The target is the DNA mismatch repair protein MutT from Micrococcales.

Target sequence: MTGSTRLRLRAAAVAVRDDDVLLVLRERDGRRYAVLPGGGVEEGETPQQACLRELREETGLDGTVVALLPVGLDRQEPALYLHVEAGPGAPELAGDAPEQGRATPTNRYRPTWVPVDDLGAVGLVPPLAVEAVRMAVSAGRSPEAEPAPSARSPR

Starting minibinder sequence: GKTIAEIFAIFIPVMEEFIKDPRELARLVDWAYRENIEDGPEDDEEDRREMRRALRRFRRRLRRR

Modelled complex:
């Protein structure tokens, strides 16, 4: 008796500093793209905990979750996008990160601050990640003037 | 892995933590429910019941605020 589809819930960190966002640039088999730091929410863990654990593993940075970015929920690849204030230091893949064991000459991981105008150029995926970054940047630019929640999104 | 009902039950408390306006919170929870219940072809009856219970618990909490 099989009933329910089993899904992996992900938590992704949106860390913005000035006009840059923290991304993990990926290069795999000649393809280049970017993702937000993040990964699966494990048993016994909150999405906030997963987000910060993955942030540290993939970028070496600590952070604090300051908001949820309500961009929607993809039913096939569900993820929560959390607005994070990242701590000090330069991003680098942690020495004990699982990604270090997976890096090969044709599969590379590089955490870096990317200007928000370059999200398309670096190939940030998925589309909801792009929406989340833009929402976080908009909140920083006009903290007072935006009408709350927008009657138009997400509908 | 998790069922969609389990994911929904995780999602609500995160929204409650960060979204303080009760009208905005209610709209977002209702939107998340519709996206995951009304259009999910792989839903089963147990998952639908669990999500409805989570929604009822959420609405009771919202009324007490």
């Amino acid at each position: 008796m099989t009933g329910s589809t089993r899904l992996r819930l992900r938590a992704a960190a949106v860390a913005v500093r000035d006009d840059d966002v923290l991304l993990v640039l990926r290069e795999r088999d000649g393809r280049r793209y970017a993702v937000l730091p993040g990964g699966g929410v494990e048993e016994g863990e909150t999405p906030q905990q997963a987000c910060l654990r993955e942030l540290r593993e993939e970028t070496g940075l600590d952070g604090t979750v300051v908001a949820l970015l309500p961009v929607g929920l993809d039913r096939q690849e569900p993820a929560l996008y959390l607005h994070v204030e990242a701590g000090p230091g330069a991003p680098e893949l942690a020495g004990d990160a699982p990604e270090q064991g997976r890096a090969t000459p044709t599969n590379r991981y590089r955490p870096t601050w990317v200007p928000v105008d370059d999200l398309g150029a670096v190939g940030l995926v998925p589309p909801l990640a792009v929406e989340a970054v833009r929402m976080a940047v908009s909140a920083g630019r006009s903290p007072e003037a935006e009408p709350a929640p927008s009657a138009r999104s997400p509908r | 892995g998790k069922t969609i009902a389990e994911i929904f039950a995780i999602f609500i408390p995160v929204m409650e933590e960060f979204i303080k306006d009760p009208r905005e919170l209610a709209r977002l929870v209702d939107w998340a429910y519709r996206e995951n219940i009304e259009d999910g072809p792989e839903d089963d009856e147990e998952d639908r019941r669990e999500m409805r219970r989570a929604l009822r618990r959420f609405r009771r909490r919202l009324r007490r605020r």

All structures and binding outcomes here are computed predictions, and none has been measured in an experiment.

What does Glu42Asp, in a loop of the starting binder, do? It is expected to make little difference, and the starting design stays. The side chain shortens by one carbon and keeps its negative charge. Neither design can be placed reliably on the target, so there are no contacts to compare.

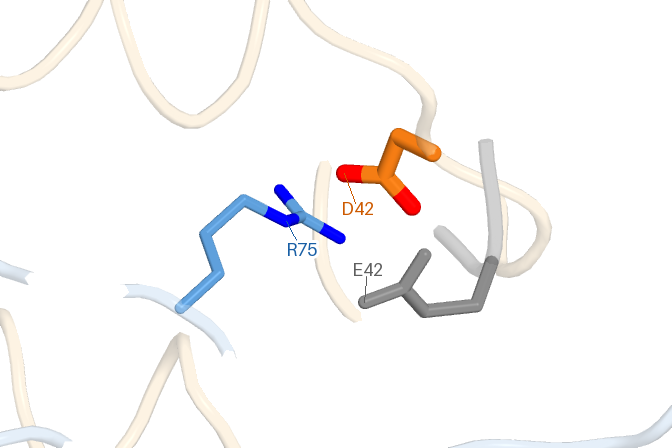
Glu42Asp with target Arg75, the old binder laid onto the new pose, showing the old side chain in gray, the new one in orange and the target in blue. The close-ups each come from a single predicted structure, whose polar contacts are dashed; the text counts only contacts that most of the models share.

How does the binder fare with Ile7Glu in its first helix and Glu35Lys in its second? The pair is expected to hurt and is dropped. One substitution puts a charge in place of a hydrophobic side chain, and the other reverses a charge. With no dependable pose before or after, neither can be singled out.

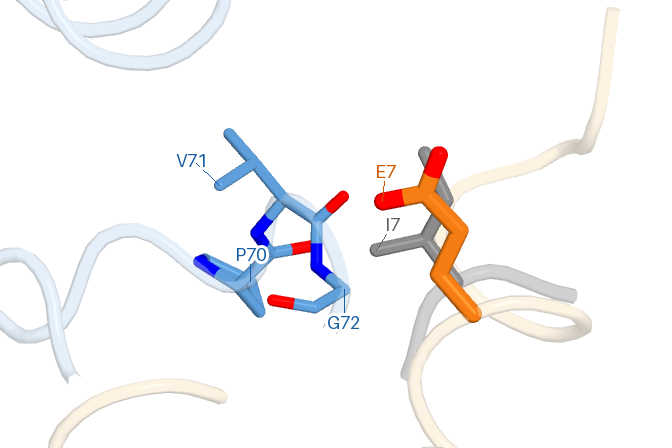
Ile7Glu with target Pro70, Val71 and Gly72, the old binder laid onto the new pose.

What about Ile37Ala, in the binder's second helix? No real change is expected, so the starting design remains the best so far. Trimming this branched side chain to a methyl group leaves the binder's placement as uncertain as before.

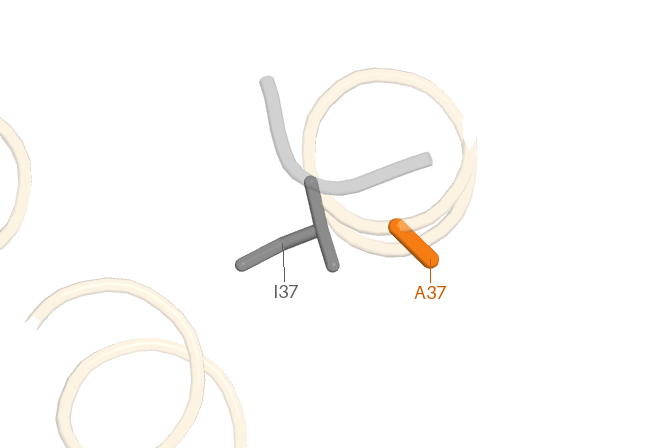
Ile37Ala, the old binder laid onto the new pose, with no target residue near enough to draw.

What follows from Ile4Lys in the binder's first helix together with Glu42Leu in a loop? This variant is expected to help greatly and becomes the best design so far. The binder now has a credible pose, in which its Lys4 brushes target Thr5, Leu7 and Arg75 and its Leu42 makes no lasting contact with the target. Such light contacts do not explain so large a gain, and the variant does not separate the two substitutions.

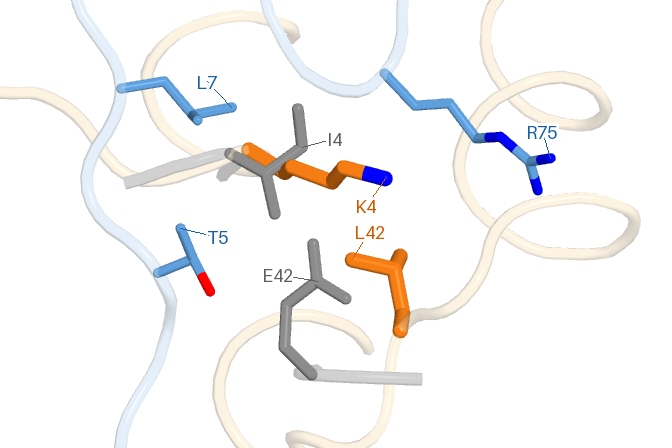
Ile4Lys and Glu42Leu with target Thr5, Leu7 and Arg75.

What is the effect of Trp31Lys, in the binder's second helix? It is expected to help and is carried forward. The tryptophan lies against target Gly72, Ser153 and Pro154, whereas the lysine has no consistent partner. Elsewhere, binder Lys4 settles against target Leu7 and binder Asn36 gains a hydrogen bond to the backbone of target Leu73, while binder Phe11 loses touch with target Leu68. Removing the bulky ring may let the binder seat itself better, which would mean that a residue can touch the target and still be a liability.

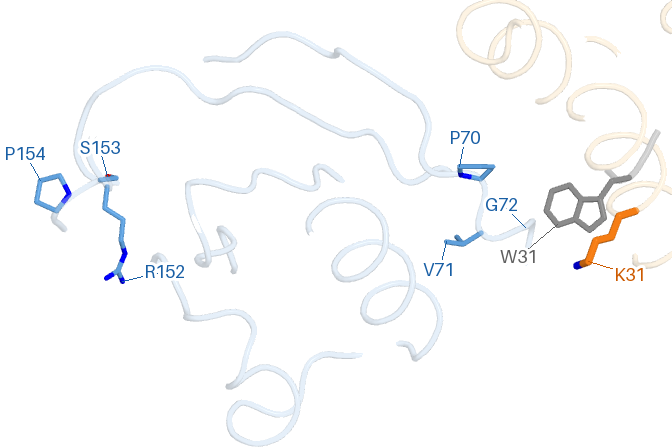
Trp31Lys with target Pro70, Val71, Gly72, Arg152, Ser153 and Pro154.

How does Ile10Thr, in the binder's first helix, compare? This substitution is expected to hurt, so isoleucine stays. Both side chains rest on target Leu9 and Pro47, but the smaller, more polar threonine probably suits those nonpolar partners less well. Binder Thr3 picks up a contact with target Arg6, while binder Lys4 loses its packing against target Leu7 and binder Asn36 its hydrogen bond to target Leu73.

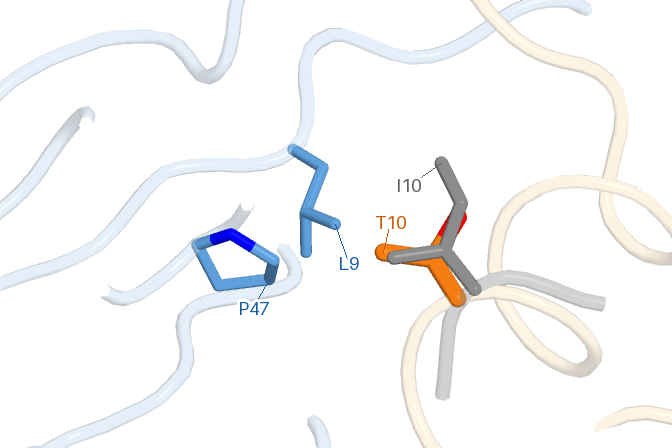
Ile10Thr with target Leu9 and Pro47.

What happens with Thr3Trp in the binder's opening loop and Phe11Met in its first helix? Together they are expected to hurt badly, and neither is kept. Thr3 only grazes target Ser4, Thr5 and Arg6, whereas Trp3 presses against target Leu7. Met11 retains the phenylalanine's contacts with target Leu73 and Leu80.

The binder loses the backbone hydrogen bonds from its Gly1 to target Arg6 and from its Lys2 to target Leu7, and its Lys4 no longer rests on that leucine. The tryptophan may be prying the start of the chain away, although a cost from the methionine cannot be excluded.

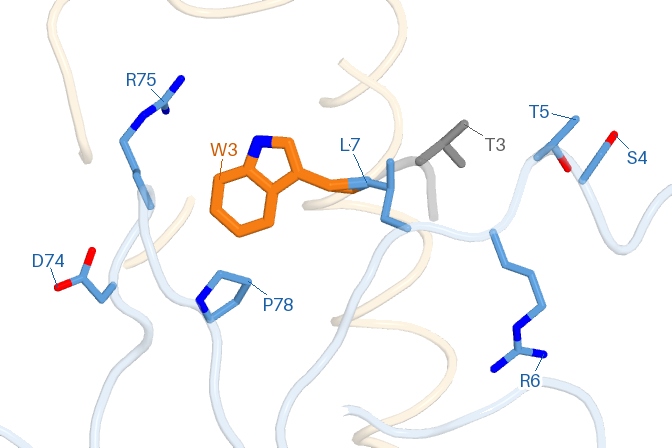
Thr3Trp with target Ser4, Thr5, Arg6, Leu7, Asp74, Arg75 and Pro78.

Where does Met15Glu, in the binder's first helix, lead? It is expected to hurt severely and is set aside. Methionine lies against target Leu68, and with glutamate the binder has no reliable pose. A likely reason is the cost of taking a charged group out of water and placing it against a leucine.

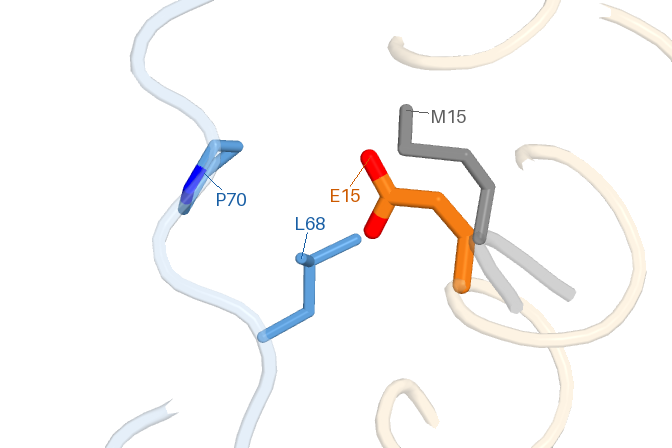
Met15Glu with target Leu68 and Pro70.

What comes of Lys2Ser, in the binder's opening loop? Serine is expected to hurt, and lysine is retained. Both form the same main-chain hydrogen bond with the backbone of target Leu7, so the contacts leave the result unexplained. Lysine's length or positive charge may contribute something beyond that bond.

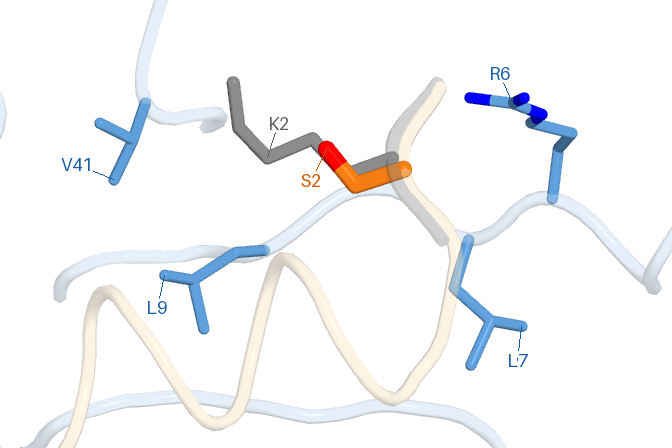
Lys2Ser with target Arg6, Leu7, Leu9 and Val41.

How does the binder respond to Ile7Trp in its first helix? The substitution is expected to hurt a great deal and is not adopted. Isoleucine nestles among target Leu7, Leu9 and Pro78, while the tryptophan variant cannot be placed with confidence. Both residues are hydrophobic, so the trouble probably lies in fitting a large, rigid ring into this space.

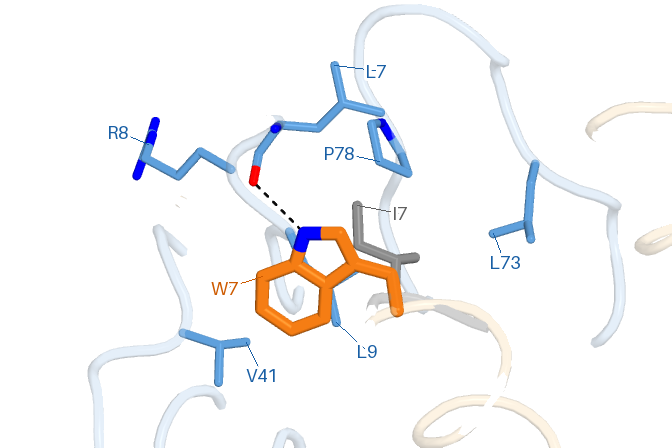
Ile7Trp with target Leu7, Arg8, Leu9, Val41, Leu73 and Pro78.

And Ile7Phe combined with Phe18Ile, both in the binder's first helix? They are expected to hurt heavily, leaving the best design so far unchanged. Before the exchange, Ile7 meets target Leu7, Leu9 and Pro78, and Phe18 spreads across target Gln48, Val65, Val66, Ala67 and Leu68. Afterwards there is no trustworthy pose. A ring may crowd position 7, isoleucine may cover too little surface at position 18, or both.

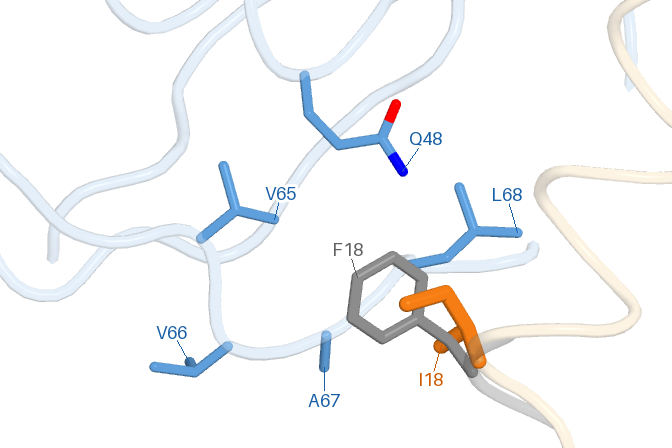
Phe18Ile with target Gln48, Val65, Val66, Ala67 and Leu68, the variant laid onto the earlier design's pose.

What does Ile19Met do, in the loop after the binder's first helix? It is expected to hurt, so Ile19 remains. Isoleucine skims target Leu68 and Pro70, and methionine sits more fully against Pro70. That closer contact does not account for the outcome, though a flexible methionine may cost more to hold in place.

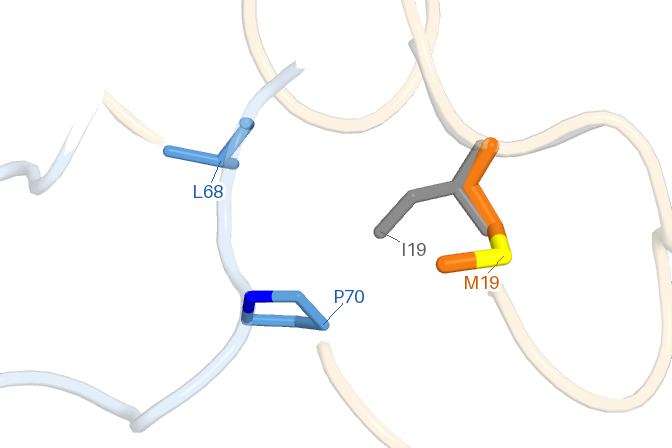
Ile19Met with target Leu68 and Pro70.

What if Asn36Leu, in the binder's second helix, comes with Leu42Glu, which restores the starting loop residue? The combination is expected to help and gives a new best design so far. Asn36 hydrogen-bonds to the backbone of target Leu73, whereas Leu36 makes nonpolar contact with that residue. Binder Glu35 now both touches target Leu73 and bonds to its backbone, and binder Lys2 gains a hydrogen bond to the backbone of target Val41.

Binder position 42 has no stable target contact with either side chain. This makes Leu36 the likelier contributor, but it is not tested alone.

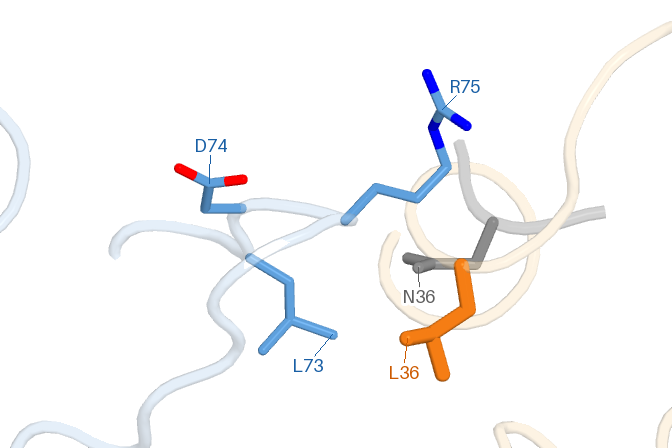
Asn36Leu with target Leu73, Asp74 and Arg75.

How do two charge reversals fare, Lys2Glu in the binder's opening loop and Glu17Lys in its first helix? They are expected to hurt, and both are discarded. Glu2 keeps the backbone pairing with target Leu7 but loses the lysine's hydrogen bond and packing with target Val41. Lys17 only brushes target Gln48, to which Glu17 forms a hydrogen bond. Either loss could be responsible.

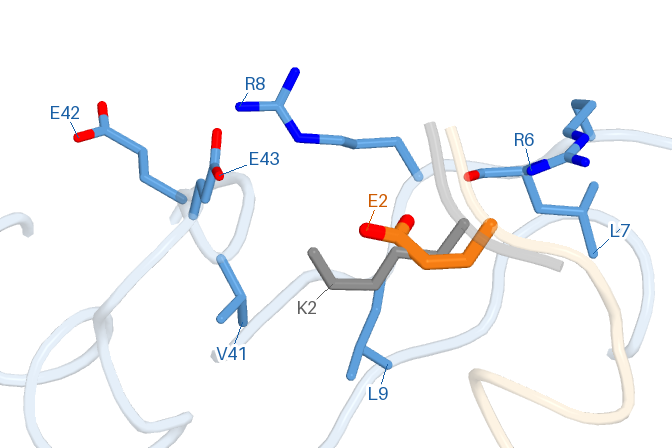
Lys2Glu with target Arg6, Leu7, Arg8, Leu9, Val41, Glu42 and Glu43.

What is the result of Phe11Ile, in the binder's first helix? Isoleucine is expected to help and joins the best design so far. It meets the same target residues as phenylalanine, namely Leu9, Leu73 and Leu80, and binder Val14 gains a contact with target Gln48. The smaller, branched side chain may fit among the leucines more neatly and let the helix lie closer.

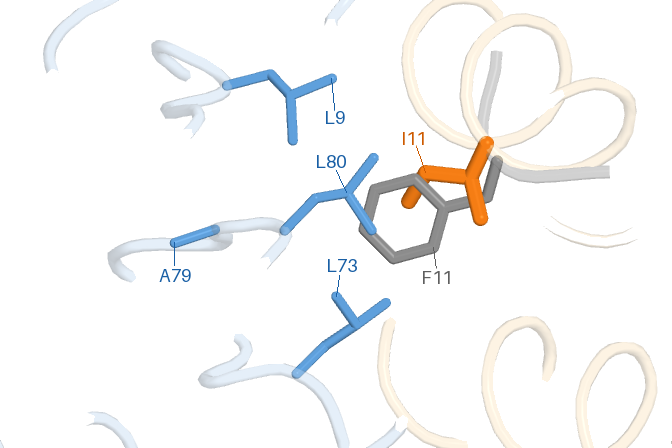
Phe11Ile with target Leu9, Leu73, Ala79 and Leu80.

What does Glu35Lys do by itself, in the binder's second helix? It is expected to be roughly neutral, and glutamate stays. Glu35 lies against target Gly72 and Leu73 and hydrogen-bonds to the Leu73 backbone. Lys35 gives up that bond and rests on target Leu73 and Arg75 instead. The two arrangements seem to be of similar value, suggesting that the sign of the charge matters little here.

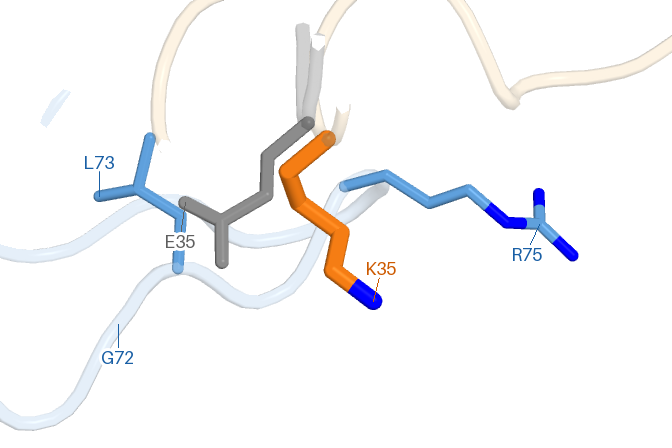
Glu35Lys with target Gly72, Leu73 and Arg75.

The best design overall carries Ile4Lys, Phe11Ile, Trp31Lys and Asn36Leu. It has a confidently modelled interface and is predicted to bind far better than the starting design.

Final sequence: GKTKAEIFAIIIPVMEEFIKDPRELARLVDKAYRELIEDGPEDDEEDRREMRRALRRFRRRLRRR

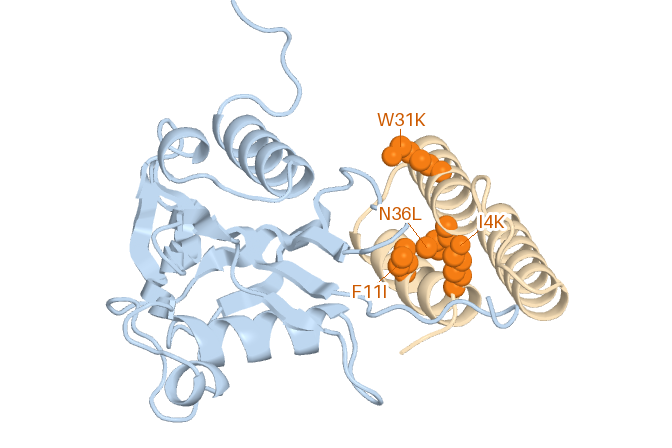
The whole final complex, with the target in pale blue, the binder in pale orange and the side chains that differ from the start as orange spheres.

Against this target, the predictions favor a first helix with a closely fitted hydrophobic face. Isoleucines at binder positions 7, 10 and 11 cover target Leu7, Leu9, Pro47, Leu73 and Leu80, with binder Val14 alongside. Binder Met15, Phe18 and Ile19 gather around target Leu68, and the phenylalanine extends along the strand to Val65. From the second helix, binder Leu28 meets target Pro70 and binder Leu36 meets target Leu73, while position 35 accepts glutamate or lysine.

Around that core, the favored binder pairs its opening backbone with target Leu7 and rests Lys4 against the same residue. Its Lys2 reaches the backbone of target Val41 and forms a salt bridge with target Glu43. Binder Glu6 forms another with target Arg6, and binder Glu17 hydrogen-bonds to target Gln48.

The predictions argue against tryptophan at binder positions 7 and 31, threonine at 10, glutamate at 15, serine at 2 and methionine at 19. Tryptophan at 3, glutamate or phenylalanine at 7, methionine at 11, isoleucine at 18 and reversed charges at 2 and 17 are also suspect, though each appears only alongside another substitution.